# Tuning an antibody against a bacterial HEPN domain-containing protein

Target, a bacterial HEPN domain-containing protein: MSKPELDNLVKIKKLKDEPPSRSEYDGMLSAAKTRLRDAQNEDLDSDSQFDLAYGAAHRLAAATLRREGYRSEDRITVFQTLVHTVGTDKADIQIFIRAHNERNLAEYEGRTEIDGELLAEVIRCTKTLEANVAKLAPPPEKEKS

Starting antibody Fv: VH: QVQLQESGPGLVKPSETLSLTCTVSGFSLSKSGVHWVRQAPGKGLEWLGVISHDGGTEYNTPFTSRLTISVDTSKNQFSLKLSSVTAADTAVYYCARSNGQGFDHWGQGTLVTVSS VL: EIVLTQSPDFQSVTPKEKVTITCRASQSGPFTIHWYQQKPDQSPKLLIKHASQLESGIPSRFSGSGSGTDFTLTINSLEAEDAATYYCQQDSLLTFTFGQGTKLEIK

Structure prediction before any mutation:
């Protein structure tokens, strides 16, 4: 049962409670699908592919939290909670965390090169995440009061 | 302005209970956890536990049998009690705030000496 | 349990040097790292959150990097006021562990 662990994170202010929204959830999944598809286009430069793959991963991870009725503004926390929402392999979560850190370094330090092995791993991990999220029942169309 | 301040007795006898208070101001208690961290003289930092304004707690595993952290929201006070103390519990005790991303504000610390 | 080992334990440094401090986790896991500075007789101060995000008000000569089990704090051009003890902290959501510290002194 993942809900007790998520509620503990609300207690220590890592997460906020927020009722789920079907339209938000559907939009997050649709945006992630498009980005993951585009990230696999090898005609794009590796930096563009990386941004798209990372953006897809974050949207999928955030969608699973939103499906469970939680939110976080901290992207690292969003990836870490995948162990409790989808049961994502800890090694895959480390890849998402590494991807976040490399994205921040590229913005700050002006890096023009992304490790091709990291890009491939992010795409692989995101495809696995998408497949696992697709198995989940979406939140209801209308929230109960 | 965010402020945290530890207070309590500076000297505690072995086997007794160490009792400290952290008084806070300048931030929303509903958005922050308050952590307790200690530092033995000349040593590193050791996390003890965390509490939220609604009383939810998590403790570092070695301390689960001796440590109690509590809150009195009407006084903006967080309390720490550590039972059955020994000389090994001599340390500077800090309270610190976190919004879930590192400990961004710390009190000045208060030294507690455990001695006969 | 995750143990953080910092290197070096102590380093005597010259102003304007580039200084690198490492933090190694005993095992991999879905944790993140924060870095703190503690000057003598002062409370710790948050420098870096999530391995690489500089905290507001911290000079840009400080930077952090790393992932997995190996993390680095870098001071690109050391200033005299940077003489302090530096700690890494792992954050596994509900548990927190500090490294043993790295002390920097000015030559």
């Amino acid at each position: 049962m993942s809900k007790p662990e998520l509620d503990n994170l609300v207690k220590i202010k890592k997460l906020k409670d927020e009722p789920p929204s079907r339209s938000e959830y559907d939009g997050m999944l649709s945006a992630a699908k498009t980005r993951l598809r585009d990230a696999q286009n090898e005609d794009l430069d590796s930096d563009s592919q990386f941004d798209l793959a990372y953006g897809a991963a974050h949207r999928l991870a955030a969608a699973t939290l939103r499906r469970e009725g939680y939110r976080s503004e901290d992207r690292i926390t969003v990836f870490q909670t995948l162990v409790h929402t989808v049961g994502t392999d800890k090694a895959d979560i480390q890849i998402f965390i590494r991807a976040h850190n490399e994205r921040n370094l590229a913005e700050y330090e002006g890096r023009t090169e992304i490790d091709g092995e990291l890009l491939a791993e992010v795409i692989r991990c995101t495809k696995t995440l998408e497949a696992n999220v697709a198995k989940l029942a979406p939140p209801p169309e209308k929230e109960k009061s | 302005q965010v402020q945290l301040q530890e207070s309590g007795p500076g000297l505690v006898k072995p086997s007794e209970t160490l009792s400290l208070t952290c008084t806070v101001s300048g931030f929303s208690l509903s958005k922050s956890g308050v952590h307790w961290v200690r530092q033995a003289p000349g040593k590193g930092l050791e996390w003890l536990g965390v509490i939220s304004h609604d009383g939810g707690t998590e403790y570092n595993t070695p301390f689960t049998s001796r440590l109690t952290i509590s809150v009195d929201t009407s006084k903006n006070q967080f309390s720490l009690k550590l039972s059955s103390v020994t000389a090994a519990d001599t340390a500077v005790y800090y309270c610190a705030r976190s919004n879930g991303q590192g400990f961004d504000h710390w009190g000045q610390g208060t030294l507690v000496t455990v001695s006969s | 349990e995750i143990v953080l080992t910092q290197s070096p334990d102590f380093q005597s440094v010259t102003p304007k040097e580039k200084v690198t401090i490492t933090c190694r986790a005993s095992q991999s896991g879905p944790f993140t790292i924060h870095w703190y500075q503690q000057k003598p007789d002062q409370s710790p101060k948050l420098l870096i959150k999530h391995a690489s995000q500089l905290e507001s008000g911290i000079p840009s000569r400080f930077s952090g990097s790393g992932s997995g089990t190996d993390f680095t704090l870098t001071i690109n051009s050391l200033e005299a006021e940077d003489a302090a003890t530096y700690y890494c902290q792992q954050d596994s959501l509900l548990t927190f562990t500090f490294g043993q510290g790295t002390k920097l002194e000015i030559k």

The site joins a lysine-rich stretch of the target, N8 to K16, with a mostly helical surface between D74 and L105. Antibody residues are marked HC (heavy chain) or LC (light chain), and unmarked residues are the target's. Numbering is sequential along each chain.

All structures and outcomes here are computed predictions, untested by experiment. Each round starts from, and is compared with, the best design so far.

## Round 1: LC L to E at position 94

Problem: LC L94, in CDR-L3, rests against N8, L9 and I12. What does glutamate do here?

Solution: It is predicted to be harmless, but brings no gain and is not kept. It touches only L9, while a new hydrogen bond from HC E58 to N8 may offset the lost packing.

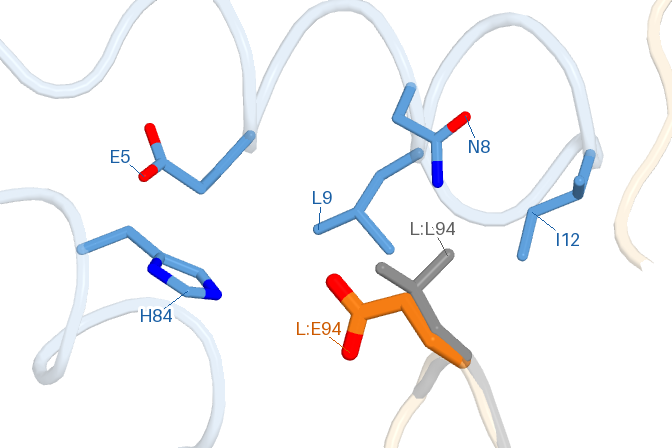
LC L to E at position 94, with the old side chain gray, the new one orange, and target residues including N8, L9 and I12 blue. Throughout, dashed lines are the polar contacts of just the one model drawn; the description keeps to bonds found in a majority of the models.

## Round 2: LC L to V at position 93

Problem: LC L93 lies against L9, T77 and Q80. How does valine compare?

Solution: Predicted affinity falls sharply, so leucine stays. No reliable pose emerges; the shorter, beta-branched valine probably fits this spot poorly.

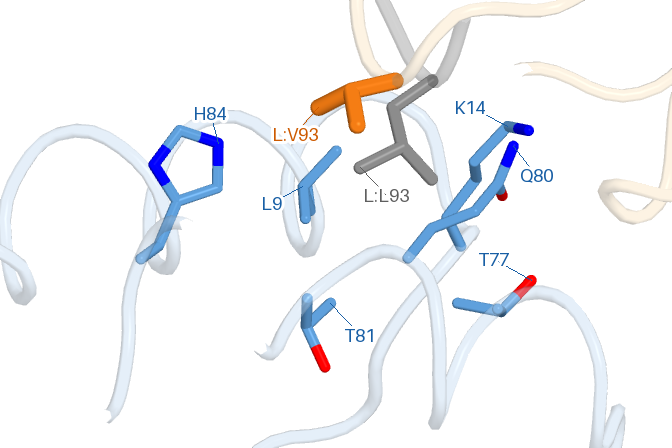
LC L to V at position 93, near L9, T77 and Q80.

## Round 3: HC S to A at position 52, HC G to I at 56, LC L to V at 93

Problem: HC S52 hydrogen-bonds to the K11 backbone and touches K13, HC G56 grazes K11, and LC L93 meets L9, T77 and Q80. What if all three change?

Solution: The variant scores far below the best design so far and is dropped. Its pose is uncertain, and LC V93 alone could explain the loss.

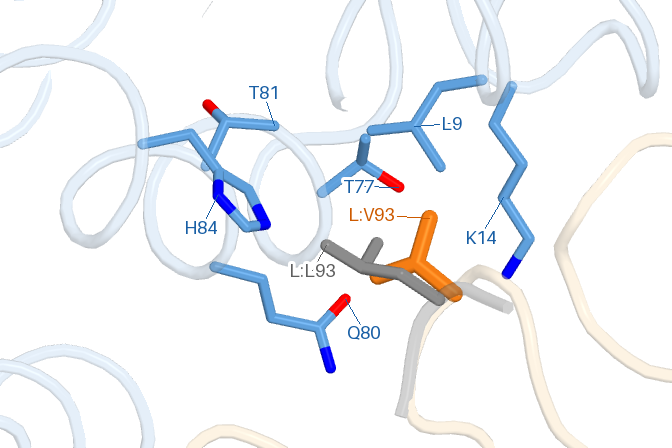
LC L to V at position 93, among L9, K14 and Q80.

## Round 4: LC S to L at position 92

Problem: LC S92 hardly reaches Q80. What follows from leucine?

Solution: Computed binding goes up, and the mutation is kept. Leucine packs against Q80, and the backbone hydrogen bond to K14 passes from HC G100 to LC L93. The larger side chain may seat CDR-L3 more snugly.

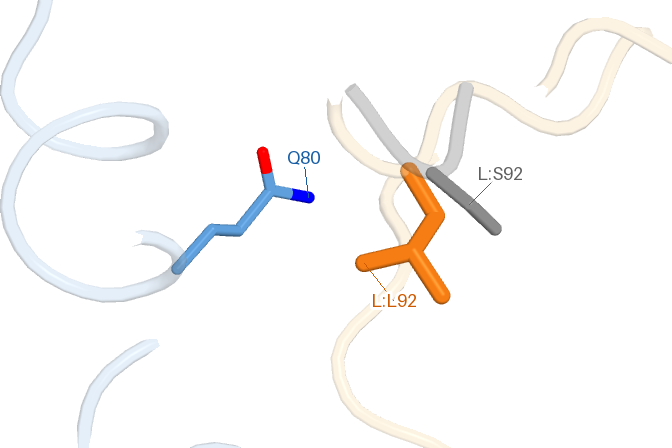
LC S to L at position 92, beside Q80.

## Round 5: LC L to E at position 54

Problem: LC L54, in CDR-L2, has no lasting target contact. Does a charge matter here?

Solution: The predicted effect is neutral, and leucine stays. Glutamate sits near the similarly charged E109 at no evident cost.

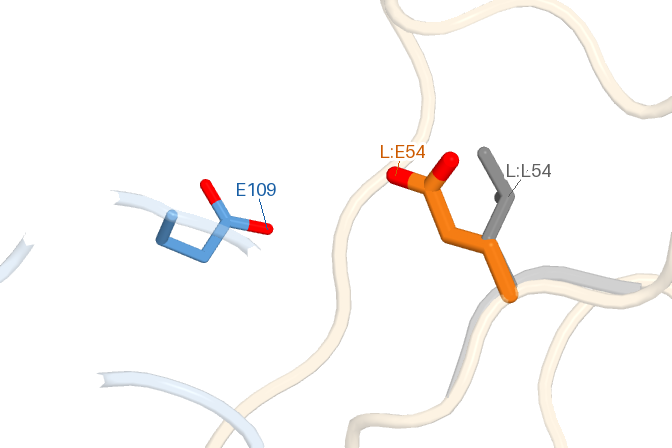
LC L to E at position 54, near E109.

## Round 6: HC G to R at position 56

Problem: HC G56, in CDR-H2, only brushes K11. How does arginine fare?

Solution: It is predicted to be very harmful and is discarded. No dependable pose is found. Bulk, positive charge near the target's lysines, or lost backbone freedom could be responsible.

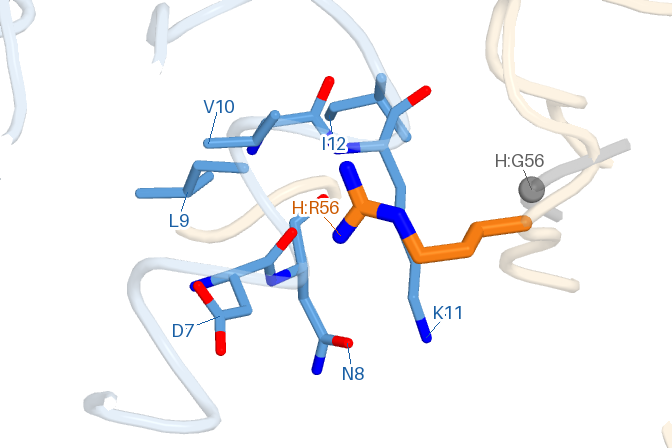
HC G to R at position 56, laid onto the earlier design's pose near V10, K11 and I12.

## Round 7: HC S to E at position 32, LC H to S at 50

Problem: HC S32 grazes K13, while LC H50 hydrogen-bonds to D74 and packs against D74 and I76. What does replacing both do?

Solution: Computed binding holds about level, and neither is kept. HC E32 finds no steady partner. LC S50 hydrogen-bonds to N101, while HC Q101 bonds to D74 and covers I76, perhaps standing in for the histidine.

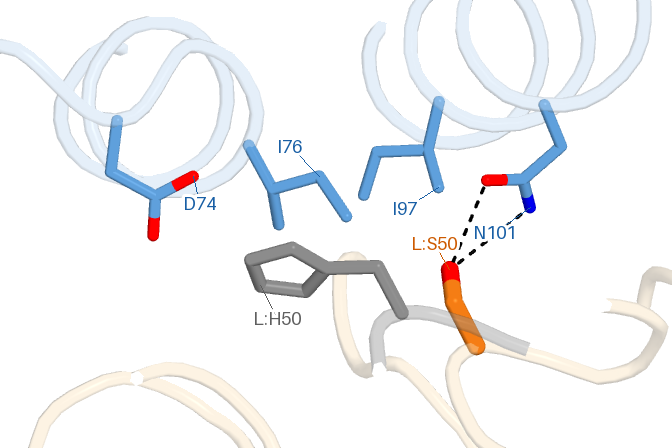
LC H to S at position 50, with D74, I76 and N101.

## Round 8: LC L to T at position 92

Problem: LC L92 leans on Q80. What happens with threonine?

Solution: Predicted affinity falls steeply, so leucine remains. Threonine scarcely reaches Q80, the K14 backbone bond reverts to HC G100, and some packing at N8 and I12 disappears. Since serine also trails leucine, this position seems to prefer a longer, nonpolar side chain.

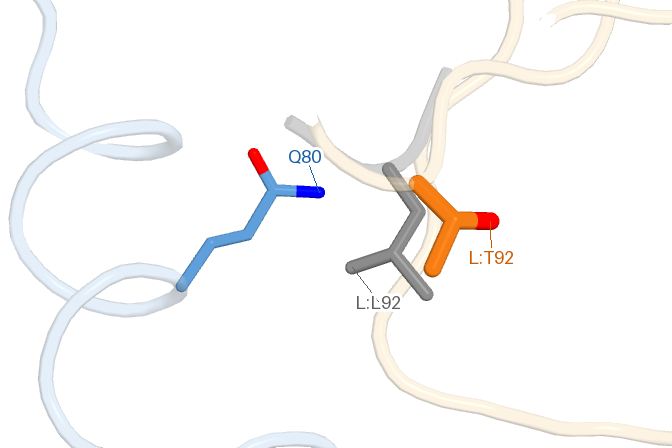
LC L to T at position 92, beside Q80.

## Round 9: LC P to V at position 30

Problem: LC P30, in CDR-L1, touches K90 and I93, and its backbone hydrogen-bonds to Q80. How does valine do?

Solution: The predicted effect is negative, and proline stays. Valine preserves those contacts and LC Q53 gains a bond to H100, but LC L92 loses Q80 and LC L93 its bond to K14. Proline's rigidity may help position neighbouring CDR-L3.

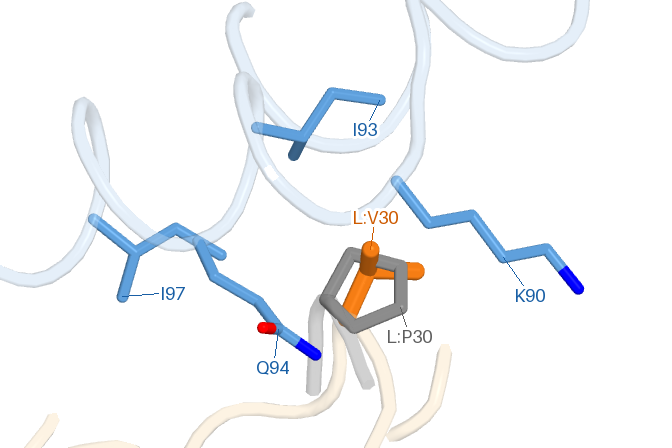
LC P to V at position 30, near K90 and I93.

## Round 10: LC P to V at position 30, LC D to E at 91

Problem: LC P30 touches K90 and I93, LC D91 forms a salt bridge with K14, and both backbones bond to Q80. What comes of changing the pair?

Solution: Computed binding goes far down, and both are dropped. Those contacts survive, but LC F96 leaves K14. The loss exceeds that of valine alone, suggesting that the longer acid disturbs the fit around K14.

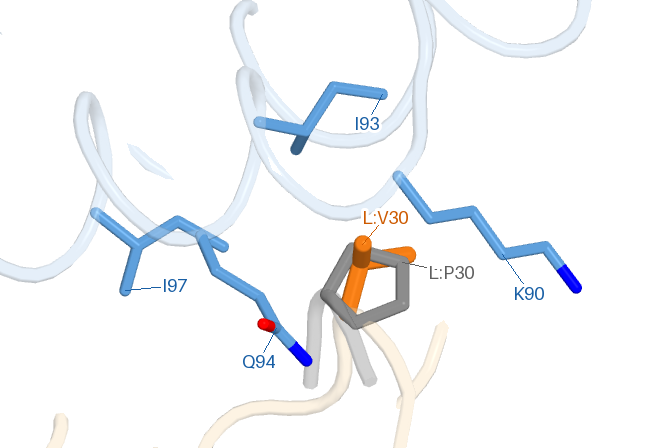
LC P to V at position 30, with K90, I93 and Q94.

## Round 11: LC S to Y at position 28

Problem: LC S28 just skims Q94. What does an aromatic ring bring?

Solution: The variant scores below the best design so far and is set aside. Tyrosine adds packing against A91 and Q94, so the contacts do not explain the decline.

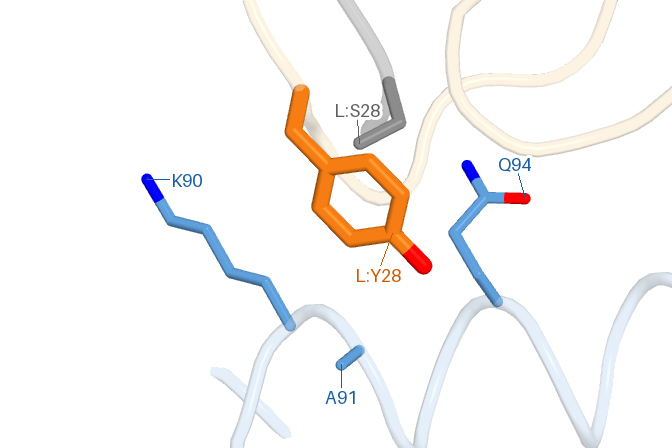
LC S to Y at position 28, near A91 and Q94.

## Round 12: HC K to E at position 31

Problem: HC K31, in CDR-H1, makes marginal contact with K13. What does reversing its charge do?

Solution: Predicted affinity rises, and glutamate is carried forward. Contact remains marginal, so the likely reason is longer-range attraction to the lysine-rich stretch in place of repulsion.

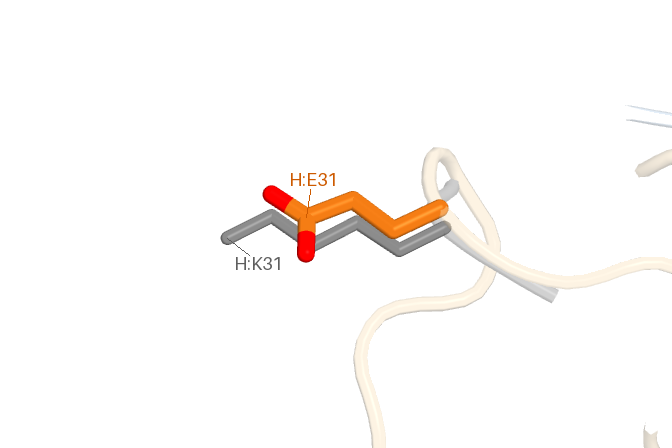
HC K to E at position 31, with no target residue close enough to draw.

## Round 13: LC L to T at position 94

Problem: LC L94 still covers N8, L9 and I12. How does threonine compare?

Solution: It scores about the same and is not adopted. Only the I12 contact remains. As with glutamate, some of leucine's packing appears dispensable.

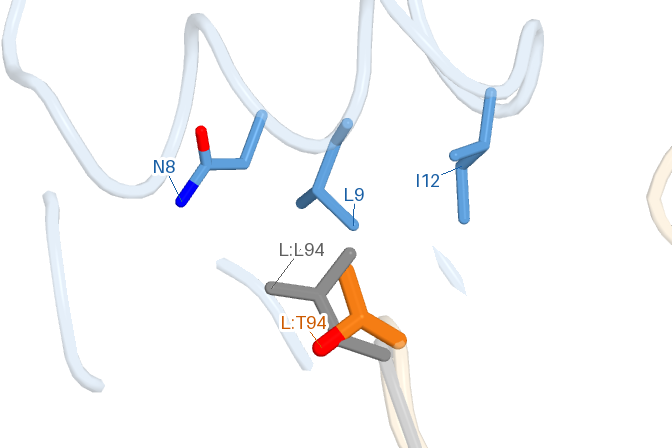
LC L to T at position 94, by N8, L9 and I12.

## Round 14: LC S to R at position 52, LC Q to N at 53

Problem: In CDR-L2, LC S52 touches L105 and LC Q53 touches N104. What do arginine and asparagine change?

Solution: The pair is predicted to be harmful and is rejected. Arginine meets N101 and forms a salt bridge with E102, while asparagine hardly reaches N104. Elsewhere, HC E31 pairs with K16 and the LC G29 backbone bonds to Q94. Lost packing at N104 and L105 may outweigh these gains, though neither mutation is tested alone.

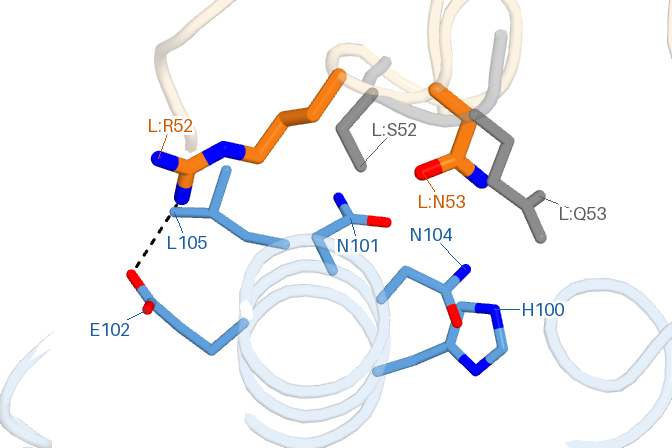
LC S to R at position 52 and Q to N at 53, near E102, N104 and L105.

## Round 15: HC S to Y at position 32, HC G to A at 33, LC S to T at 52

Problem: HC S32 brushes K13, HC G33 brushes I12 and K13, and LC S52 rests on L105. What if all three grow?

Solution: The predicted effect is positive, and all are kept. Alanine packs against I12 and K13, threonine against N101 and L105, and HC E31 gains a salt bridge with K16. Tyrosine only grazes K13. The added methyl groups may fill small gaps, but the credit cannot be divided.

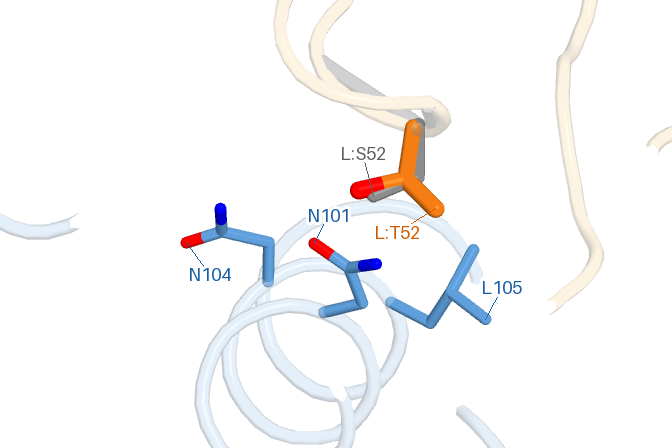
LC S to T at position 52, with N101, N104 and L105.

## Round 16: HC S to G at position 52, HC H to D at 53

Problem: HC S52 now touches K11 and bonds to its backbone, while HC H53 hydrogen-bonds to K13. How do glycine and aspartate fare?

Solution: Computed binding goes up, and both are retained. Aspartate forms a salt bridge with K13, while glycine merely skims K11 and K13. The charge pair plausibly helps and glycine may give it room, but their effects are not separated.

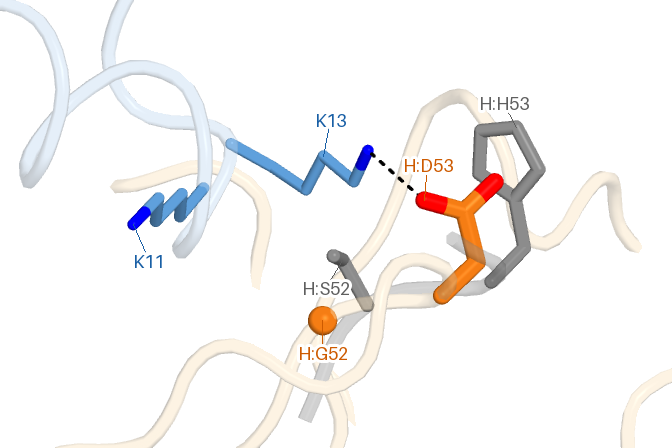
HC S to G at position 52 and H to D at 53, beside K11 and K13.

## Round 17: HC E to D at position 31, HC G to E at 52, HC G to T at 56

Problem: HC E31 pairs with K16, HC G52 skims K11 and K13, and HC G56 skims K11. What does this combination do?

Solution: Predicted affinity falls a long way, and none is kept. Aspartate holds the K16 salt bridge, glutamate forms one with K13, and both glutamate and threonine contact K11. However, HC A33 loses K13, hinting that replacing the glycines crowds or reshapes CDR-H2.

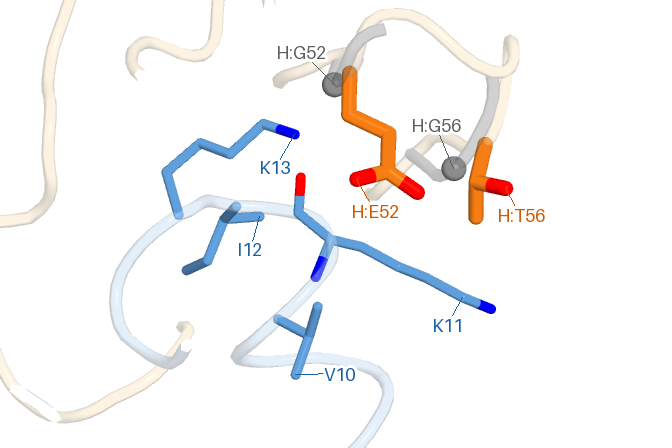
HC G to E at position 52 and G to T at 56, near K11, I12 and K13.

## The final design

The best design overall carries the mutations of rounds 4, 12, 15 and 16. It scores far above the start, with a confidently predicted interface.

Final sequence: VH: QVQLQESGPGLVKPSETLSLTCTVSGFSLSEYAVHWVRQAPGKGLEWLGVIGDDGGTEYNTPFTSRLTISVDTSKNQFSLKLSSVTAADTAVYYCARSNGQGFDHWGQGTLVTVSS VL: EIVLTQSPDFQSVTPKEKVTITCRASQSGPFTIHWYQQKPDQSPKLLIKHATQLESGIPSRFSGSGSGTDFTLTINSLEAEDAATYYCQQDLLLTFTFGQGTKLEIK

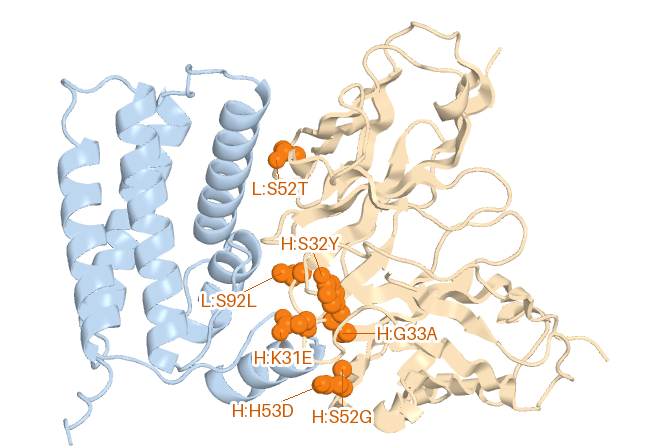
The final complex, with the target pale blue, the binder pale orange, and side chains that differ from the start as orange spheres.

## What this target wants

The predictions favor well-placed acids facing the target's lysines: HC E31 at K16, HC D53 at K13 and LC D91 at K14. Around Q80 they favor leucine at LC positions 92 and 93, with proline at LC position 30. Compact side chains, HC A33 against I12 and K13 and LC T52 against N101 and L105, belong to a favored combination. LC positions 54 and 94 appear more tolerant.

The predictions argue against short, beta-branched residues at LC positions 92 and 93, tyrosine at LC position 28, and probably a longer acid at LC position 91. Glycine looks safest at HC position 56, where every replacement, alone or combined, accompanies a large predicted loss. Extra salt bridges do not guarantee better computed binding, especially when existing packing is lost.